# Antibody Fv designs against a CHY-type domain-containing protein

The target is a CHY-type domain-containing protein from Acidiferrobacter, possibly a single domain of it.

Target sequence: MGHKVDFLCRACHYEERDLGVGCGRRPQPCLRLFRCDNCHSIGSTWVGAGGVPRCSLCYHDAITLLADDVMGVACPKCAAAGIFAHHREDVWE

Starting Fv, numbered sequentially along each chain: VH: EVQLQQSGPELVQPGASVKISCKTSGYNSTKYDMHWVKQSHGKSLEWIGGIYPYSNFISYKQSFKDKATLTVDKSSSTAYMELNSLTSEDSAVYYCATNGEEYWGQGTLVTVSA VL: DILLTQSPAILSVSPGERVSFSCRASQSLSLHEHWFQQRINGSPRLLIEYESYLVSGIPSRFSGSGSGTDFTLTINSVESEDIADYYCQQDDNFLTTFGSGTKLEIK

Predicted starting complex, target first:
């Protein structure tokens, strides 16, 4: 069971909406949140499907995986504090 | 930490123009949105406009489009607001604010005298 | 333009009471609703961002709730330092609007 999350930066208005987090019906693969150090984006990518997890936008492997319950990180565009808004009602499998 | 220092108070005649400065300091502060807000004595906050560096965009409240001009000098980390054709209704405190309006300048009092 | 209607204009409460401030938007806001405090002669101070997220350094007696068009700021137990004007704000789509404000007074 997984849920949806938005990333929001109020300082520069960078946003990513409806990111999937968590596992479906099986224990893996799972969607994990990341910050991409190559293209400077927030996203989610599949982990546990074999191979190295990669950025879902630029396919580079220079990503930092984030905790599923993360509340905030530095914005990849402007470095101000950004937040994650978790939509626990938006469940996926 | 981000700090905002505004220029000092202005006493001006009707019909003149004034240019208020807002100098920012702090890591990556030039990448933050910069907003300007008017507050007449004893009145509510009124947004004038903002500069959005990430989107490369400047937005104004409709009522201020012919009154205010917003600019930024990135080399000096200083934002400016110019108010033209001043009347007594322009007498107010003007604030700059950045980083999602978490950081505010101290305010600049503009007084338009007869 | 999106209108924000705050009610009432003035709240008078005793110290230690719970107080709630109401803000209604003329159209639905998708997380782009925020709350500010302004003490007399002070600059505005951000309290709550994105409907319910408490800004670092703001006392935990403050909370925000609501979604869509109806939003509430709550002070769980009012202290004398909370005497101020309170504004809701929206910043969706590169346009910002403040509400008209609610003044908090102590009886």

All structures and outcomes here are computed predictions, not laboratory measurements.

## VH D33N

VH D33, in CDR-H1, hydrogen-bonds backbone to backbone with target A11, touches C12 and hydrogen-bonds to H13. Compared with the starting design, the binder carrying D33N shows a large predicted loss of affinity. No reliable binding geometry emerges. Asparagine replaces an acceptor oxygen with a donor amide group, which may fit poorly here.

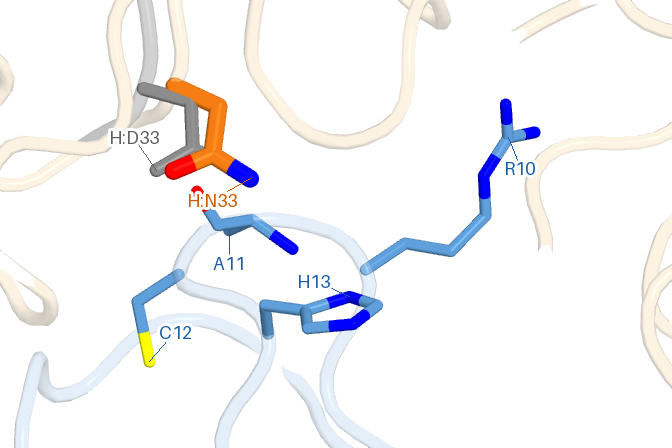
VH D33N near target R10, A11, C12 and H13, with the old side chain gray, the new one orange and target residues blue. Each close-up shows one of several predicted models, with close polar atoms joined by dashes; a bond that most other predictions lack is treated as absent in the text.

## VH Y32M + VH G100Y

VH Y32 rests against target A11, C78 and A80, while VH G100, in CDR-H3, makes a backbone hydrogen bond to R10. With both swaps, recognition is expected to deteriorate sharply. The complex becomes uncertain. Either the lost ring at 32 or the added bulk at 100 could be responsible.

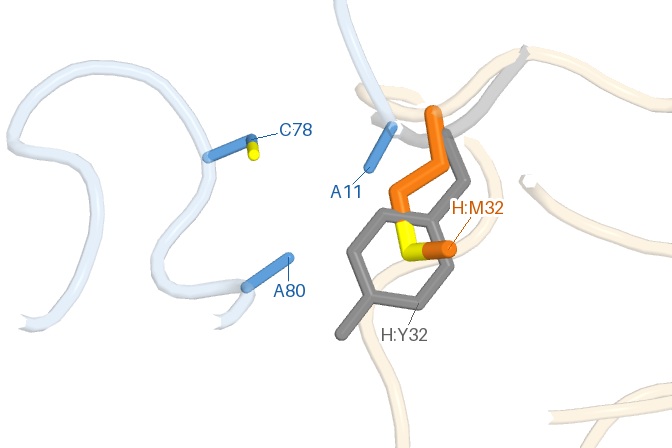
VH Y32M with target A11, C78 and A80.

## VH D33Y + VH G100L

VH D33 and G100 hold the target's R10–C12 loop through their backbones. This variant's predicted binding falls far below the starting design's. It has no dependable placement, perhaps because larger side chains keep the backbones from approaching the loop.

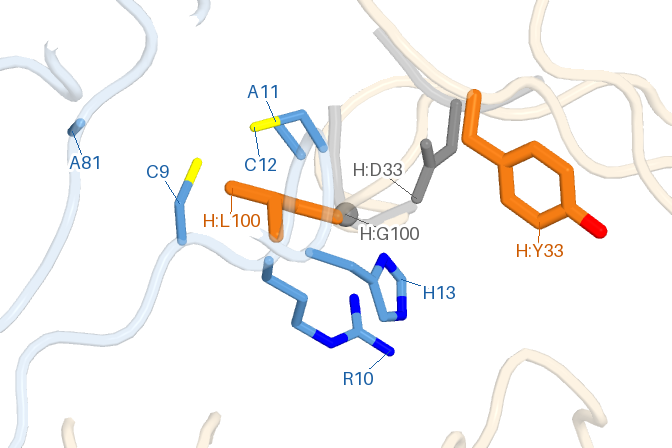
VH D33Y + VH G100L laid onto the earlier pose, with target C9–H13 and A81.

## VL H34Y + VL Y50R

VL H34 touches and hydrogen-bonds to target R10. VL Y50, in CDR-L2, contacts L8, R10 and I83 and bonds to the R10 backbone. The double swap shows a large loss of computed affinity. Its contacts are unresolved, but tyrosine may crowd target R10 and arginine may repel it.

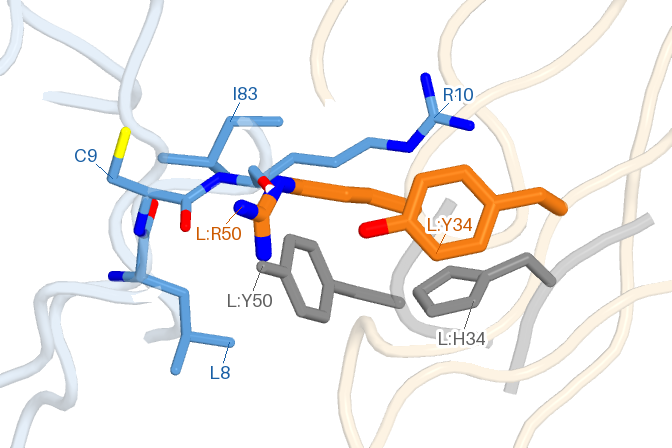
VL H34Y + VL Y50R with target L8, C9, R10 and I83.

## VH Y32F

The VH Y32 ring lies on target A11, C78 and A80. Should it become phenylalanine, recognition is predicted to continue about unaltered, so the starting design stays. F32 keeps all three contacts, suggesting that the hydroxyl is dispensable.

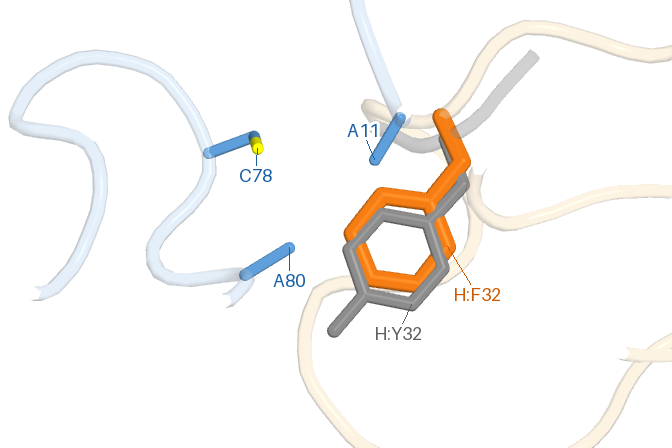
VH Y32F with target A11, C78 and A80.

## VH Y54I

VH Y54, in CDR-H2, leans on target Y14 and K77. The Y54I variant outperforms the starting design in modelled binding and becomes the best design so far. I54 contacts target C12 instead, and a compact, branched hydrophobe may fit this loop better than a long ring.

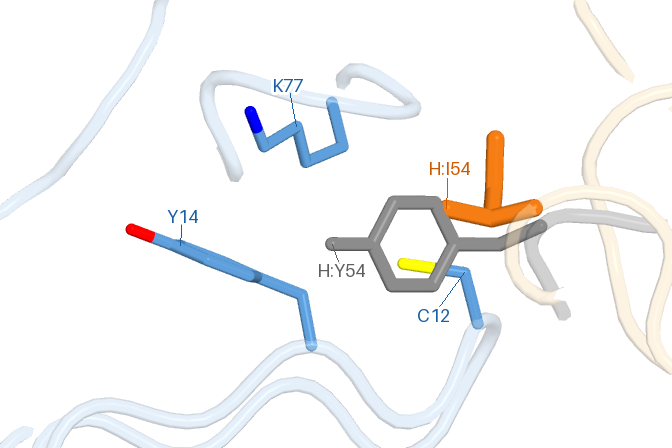
VH Y54I with target C12, Y14 and K77.

## VL S30G + VL D91E

VL S30 hydrogen-bonds to target R17 through backbone and side chain. VL D91, in CDR-L3, forms a salt bridge with R10 and now also bonds to H13. Against the best design so far, the pair shows a large predicted loss of affinity. No clear pose forms. Glutamate keeps the charge but may overreach, while glycine may loosen CDR-L1.

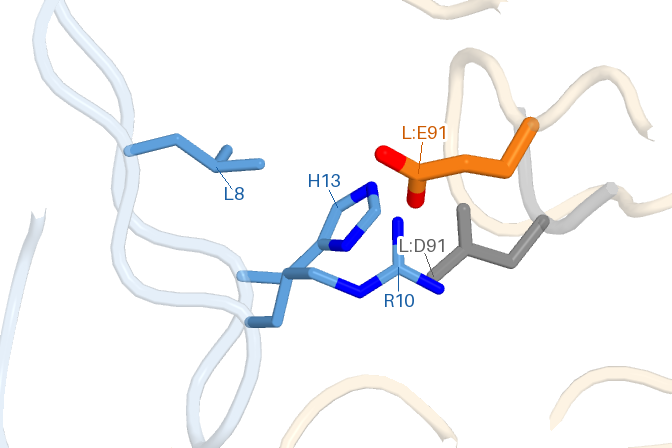
VL D91E with target L8, R10 and H13.

## VL H32N

VL H32, in CDR-L1, hydrogen-bonds to target E15 and R17. With asparagine there, recognition is expected to deteriorate greatly. The binder cannot be placed reliably; the shorter side chain may be unable to bridge these oppositely charged residues.

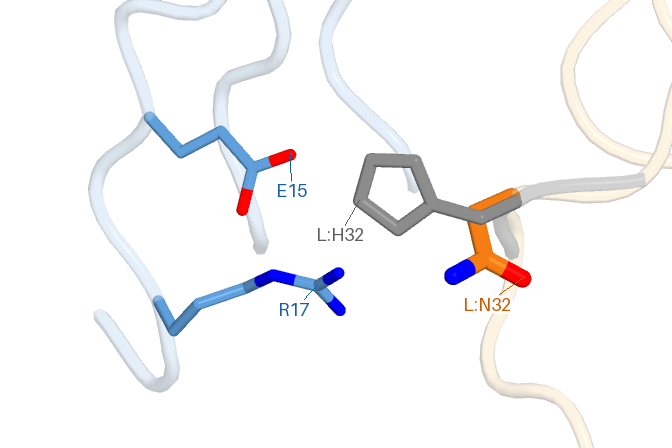
VL H32N laid onto the earlier pose, with target E15 and R17.

## VL D91M

VL D91 engages target R10 and H13. The D91M variant's predicted binding falls far short of the best design so far. Its geometry is uncertain, and methionine cannot form the salt bridge. Together with the glutamate design, this suggests that both charge and short reach matter.

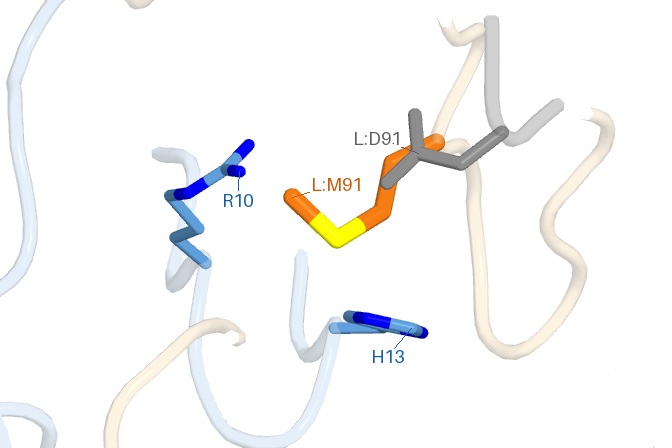
VL D91M with target R10 and H13.

## VH Y52I + VL H34D

VH Y52 sits against target H13, and VL H34 against R10. The binder carrying both swaps shows a large loss of computed affinity. No trustworthy complex results. Aspartate's charge should suit R10, but each swap removes a ring that may supply a needed flat surface.

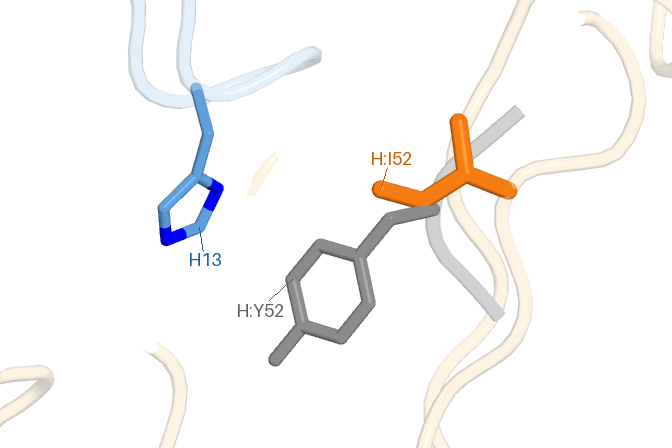
VH Y52I laid onto the earlier pose, with target H13.

## VH S55F + VL Y50W

VH S55, in CDR-H2, has no stable target contact, while VL Y50 covers target L8, R10 and I83. With both swaps, recognition is predicted to improve, making this the best design so far.

F55 reaches target H13. W50 keeps the tyrosine's packing partners but drops its bond to the R10 backbone, and VL D91 now touches H13 without hydrogen-bonding to it. Added aromatic surface probably helps, though neither swap is tested alone.

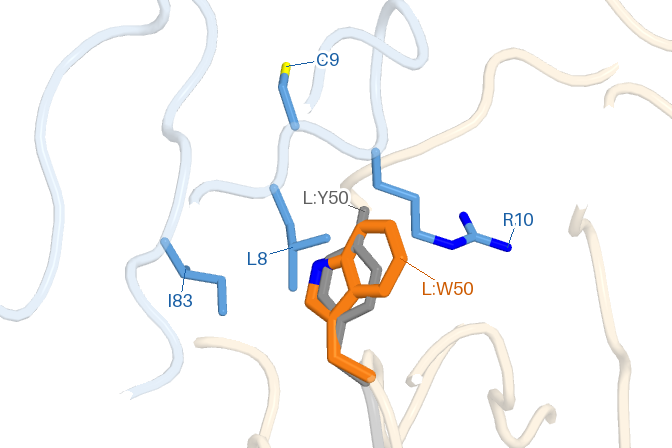
VL Y50W with target L8, C9, R10 and I83.

## VL V55A

VL V55, in CDR-L2, makes no persistent contact with the target. The V55A variant's modelled binding parallels the best design so far, and the swap is not kept. Alanine also stays off the target, which likely explains the result.

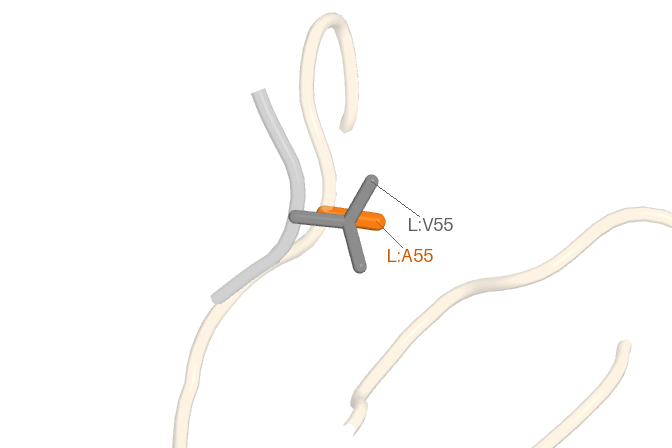
VL V55A, with no target residue close enough to be drawn.

## VH D33S + VL S30R

VH D33 pairs with the target A11 backbone and touches C12, and VL S30 bonds to R17. The binder carrying both swaps shows a predicted gain in affinity and becomes the best design so far.

S33 keeps the backbone pairing and adds a side-chain bond to the A11 backbone, so an acid is apparently not required here. R30 retains the backbone bond to target R17 but brings like charges together. VL E49, in the framework, gains a salt bridge with R10. The new bonds may outweigh the repulsion, but the swaps' contributions cannot be separated.

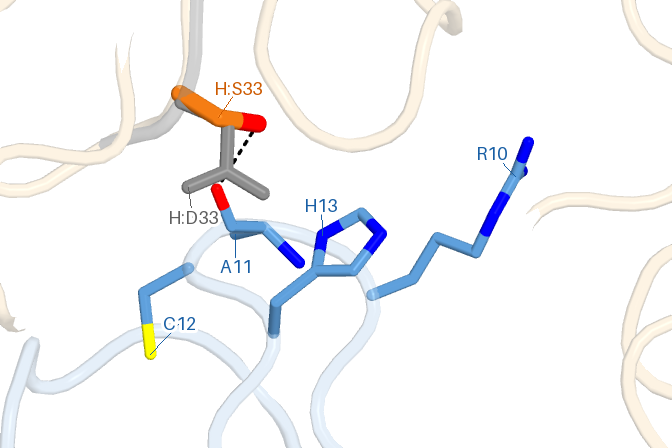
VH D33S with target R10, A11, C12 and H13.

## VL L31I + VL N93G

VL L31 touches target L8, whereas VL N93 has no lasting contact. Should both be swapped, recognition is expected to deteriorate sharply. The pose shifts, and neither new residue holds the target. Hydrogen bonds vanish from VH K31 to the K77 backbone, VH S33 to A11 and VL R30 to R17. Isoleucine's branching or glycine's flexibility may reshape the VL loops.

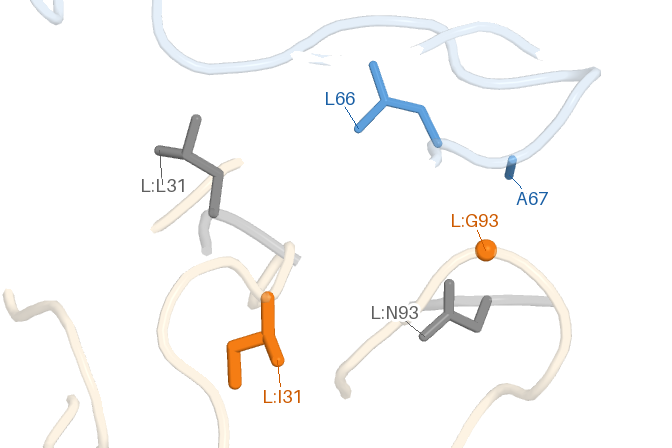
VL L31I + VL N93G, with the old binder laid onto the new pose, near target L66 and A67.

## VH Y32H + VH N99V

VH Y32 covers target A11, C78 and A80, and VH N99 only grazes A11 and A80. This variant's predicted binding roughly matches the best design so far, which is retained. H32 loses A80 but bonds to the C78 backbone, while V99 just brushes A11. The VH K31 bond to K77 and the VL E49 salt bridge disappear, so gains and losses may cancel.

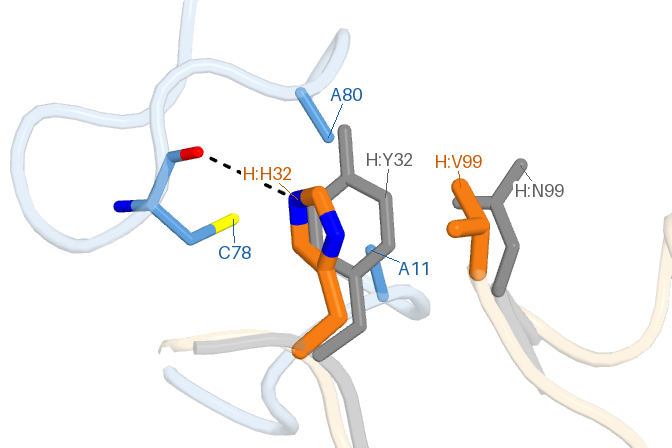
VH Y32H + VH N99V with target A11, C78 and A80.

## VH F55R + VH G100A

VH F55 now lies against target H13 and Y14, and VH G100 bonds to R10. The pair shows a large loss of computed affinity. R55 keeps H13 but loses Y14, while A100 keeps its bond and presses against R10. VL H32 loses its bond to R17, and VL D92 no longer sits near the like-charged E15. Lost aromatic contact or crowding at R10 may contribute, but these modest changes do not fully explain the drop.

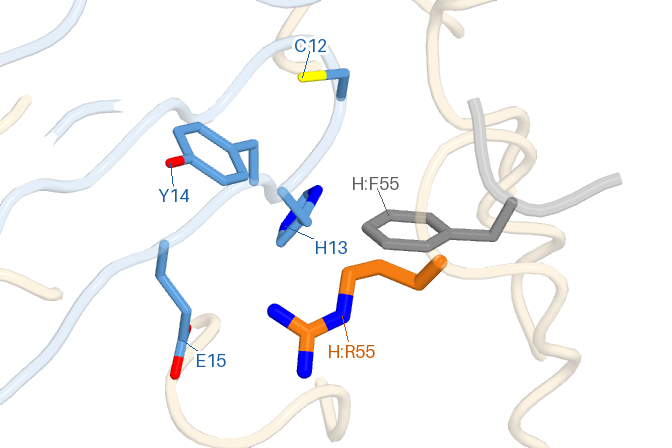
VH F55R with target C12, H13, Y14 and E15.

## The final design and what the target favors

The best design overall carries VH D33S + VH Y54I + VH S55F + VL S30R + VL Y50W. It is predicted to bind far better than the starting Fv, with a confidently modelled interface.

Final sequence: VH: EVQLQQSGPELVQPGASVKISCKTSGYNSTKYSMHWVKQSHGKSLEWIGGIYPIFNFISYKQSFKDKATLTVDKSSSTAYMELNSLTSEDSAVYYCATNGEEYWGQGTLVTVSA VL: DILLTQSPAILSVSPGERVSFSCRASQSLRLHEHWFQQRINGSPRLLIEWESYLVSGIPSRFSGSGSGTDFTLTINSVESEDIADYYCQQDDNFLTTFGSGTKLEIK

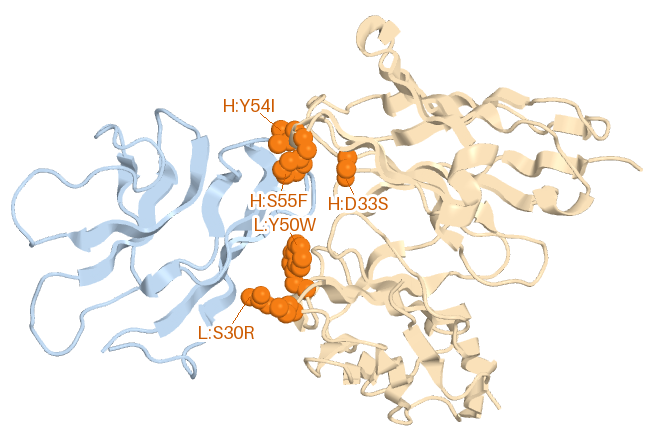
The final complex, with the target pale blue, the binder pale orange and side chains that differ from the start as orange spheres.

The predictions favor enclosing target R10 with acids at VH 101, VL 49 and VL 91, hydrogen-bonding partners VL H34 and Q89, and the backbone of VH G100. VL 91 appears to need aspartate specifically. Beside the same target loop, they favor serine or aspartate at VH 33 and a compact hydrophobe at VH 54.

Rings suit the surrounding surfaces: VL W50 over target L8 and I83, VH Y52 and F55 at H13, and tyrosine, phenylalanine or probably histidine at VH 32 against A11 and C78. The predictions also favor keeping VL H32 between target E15 and R17, and VL L31 on L8.

They disfavor asparagine at VH 33 or VL 32 and methionine at VL 91. Any side chain at VH 100, replacement of VL H34 and arginine at VL 50 or VH 55 also look risky, although that evidence comes only from paired swaps.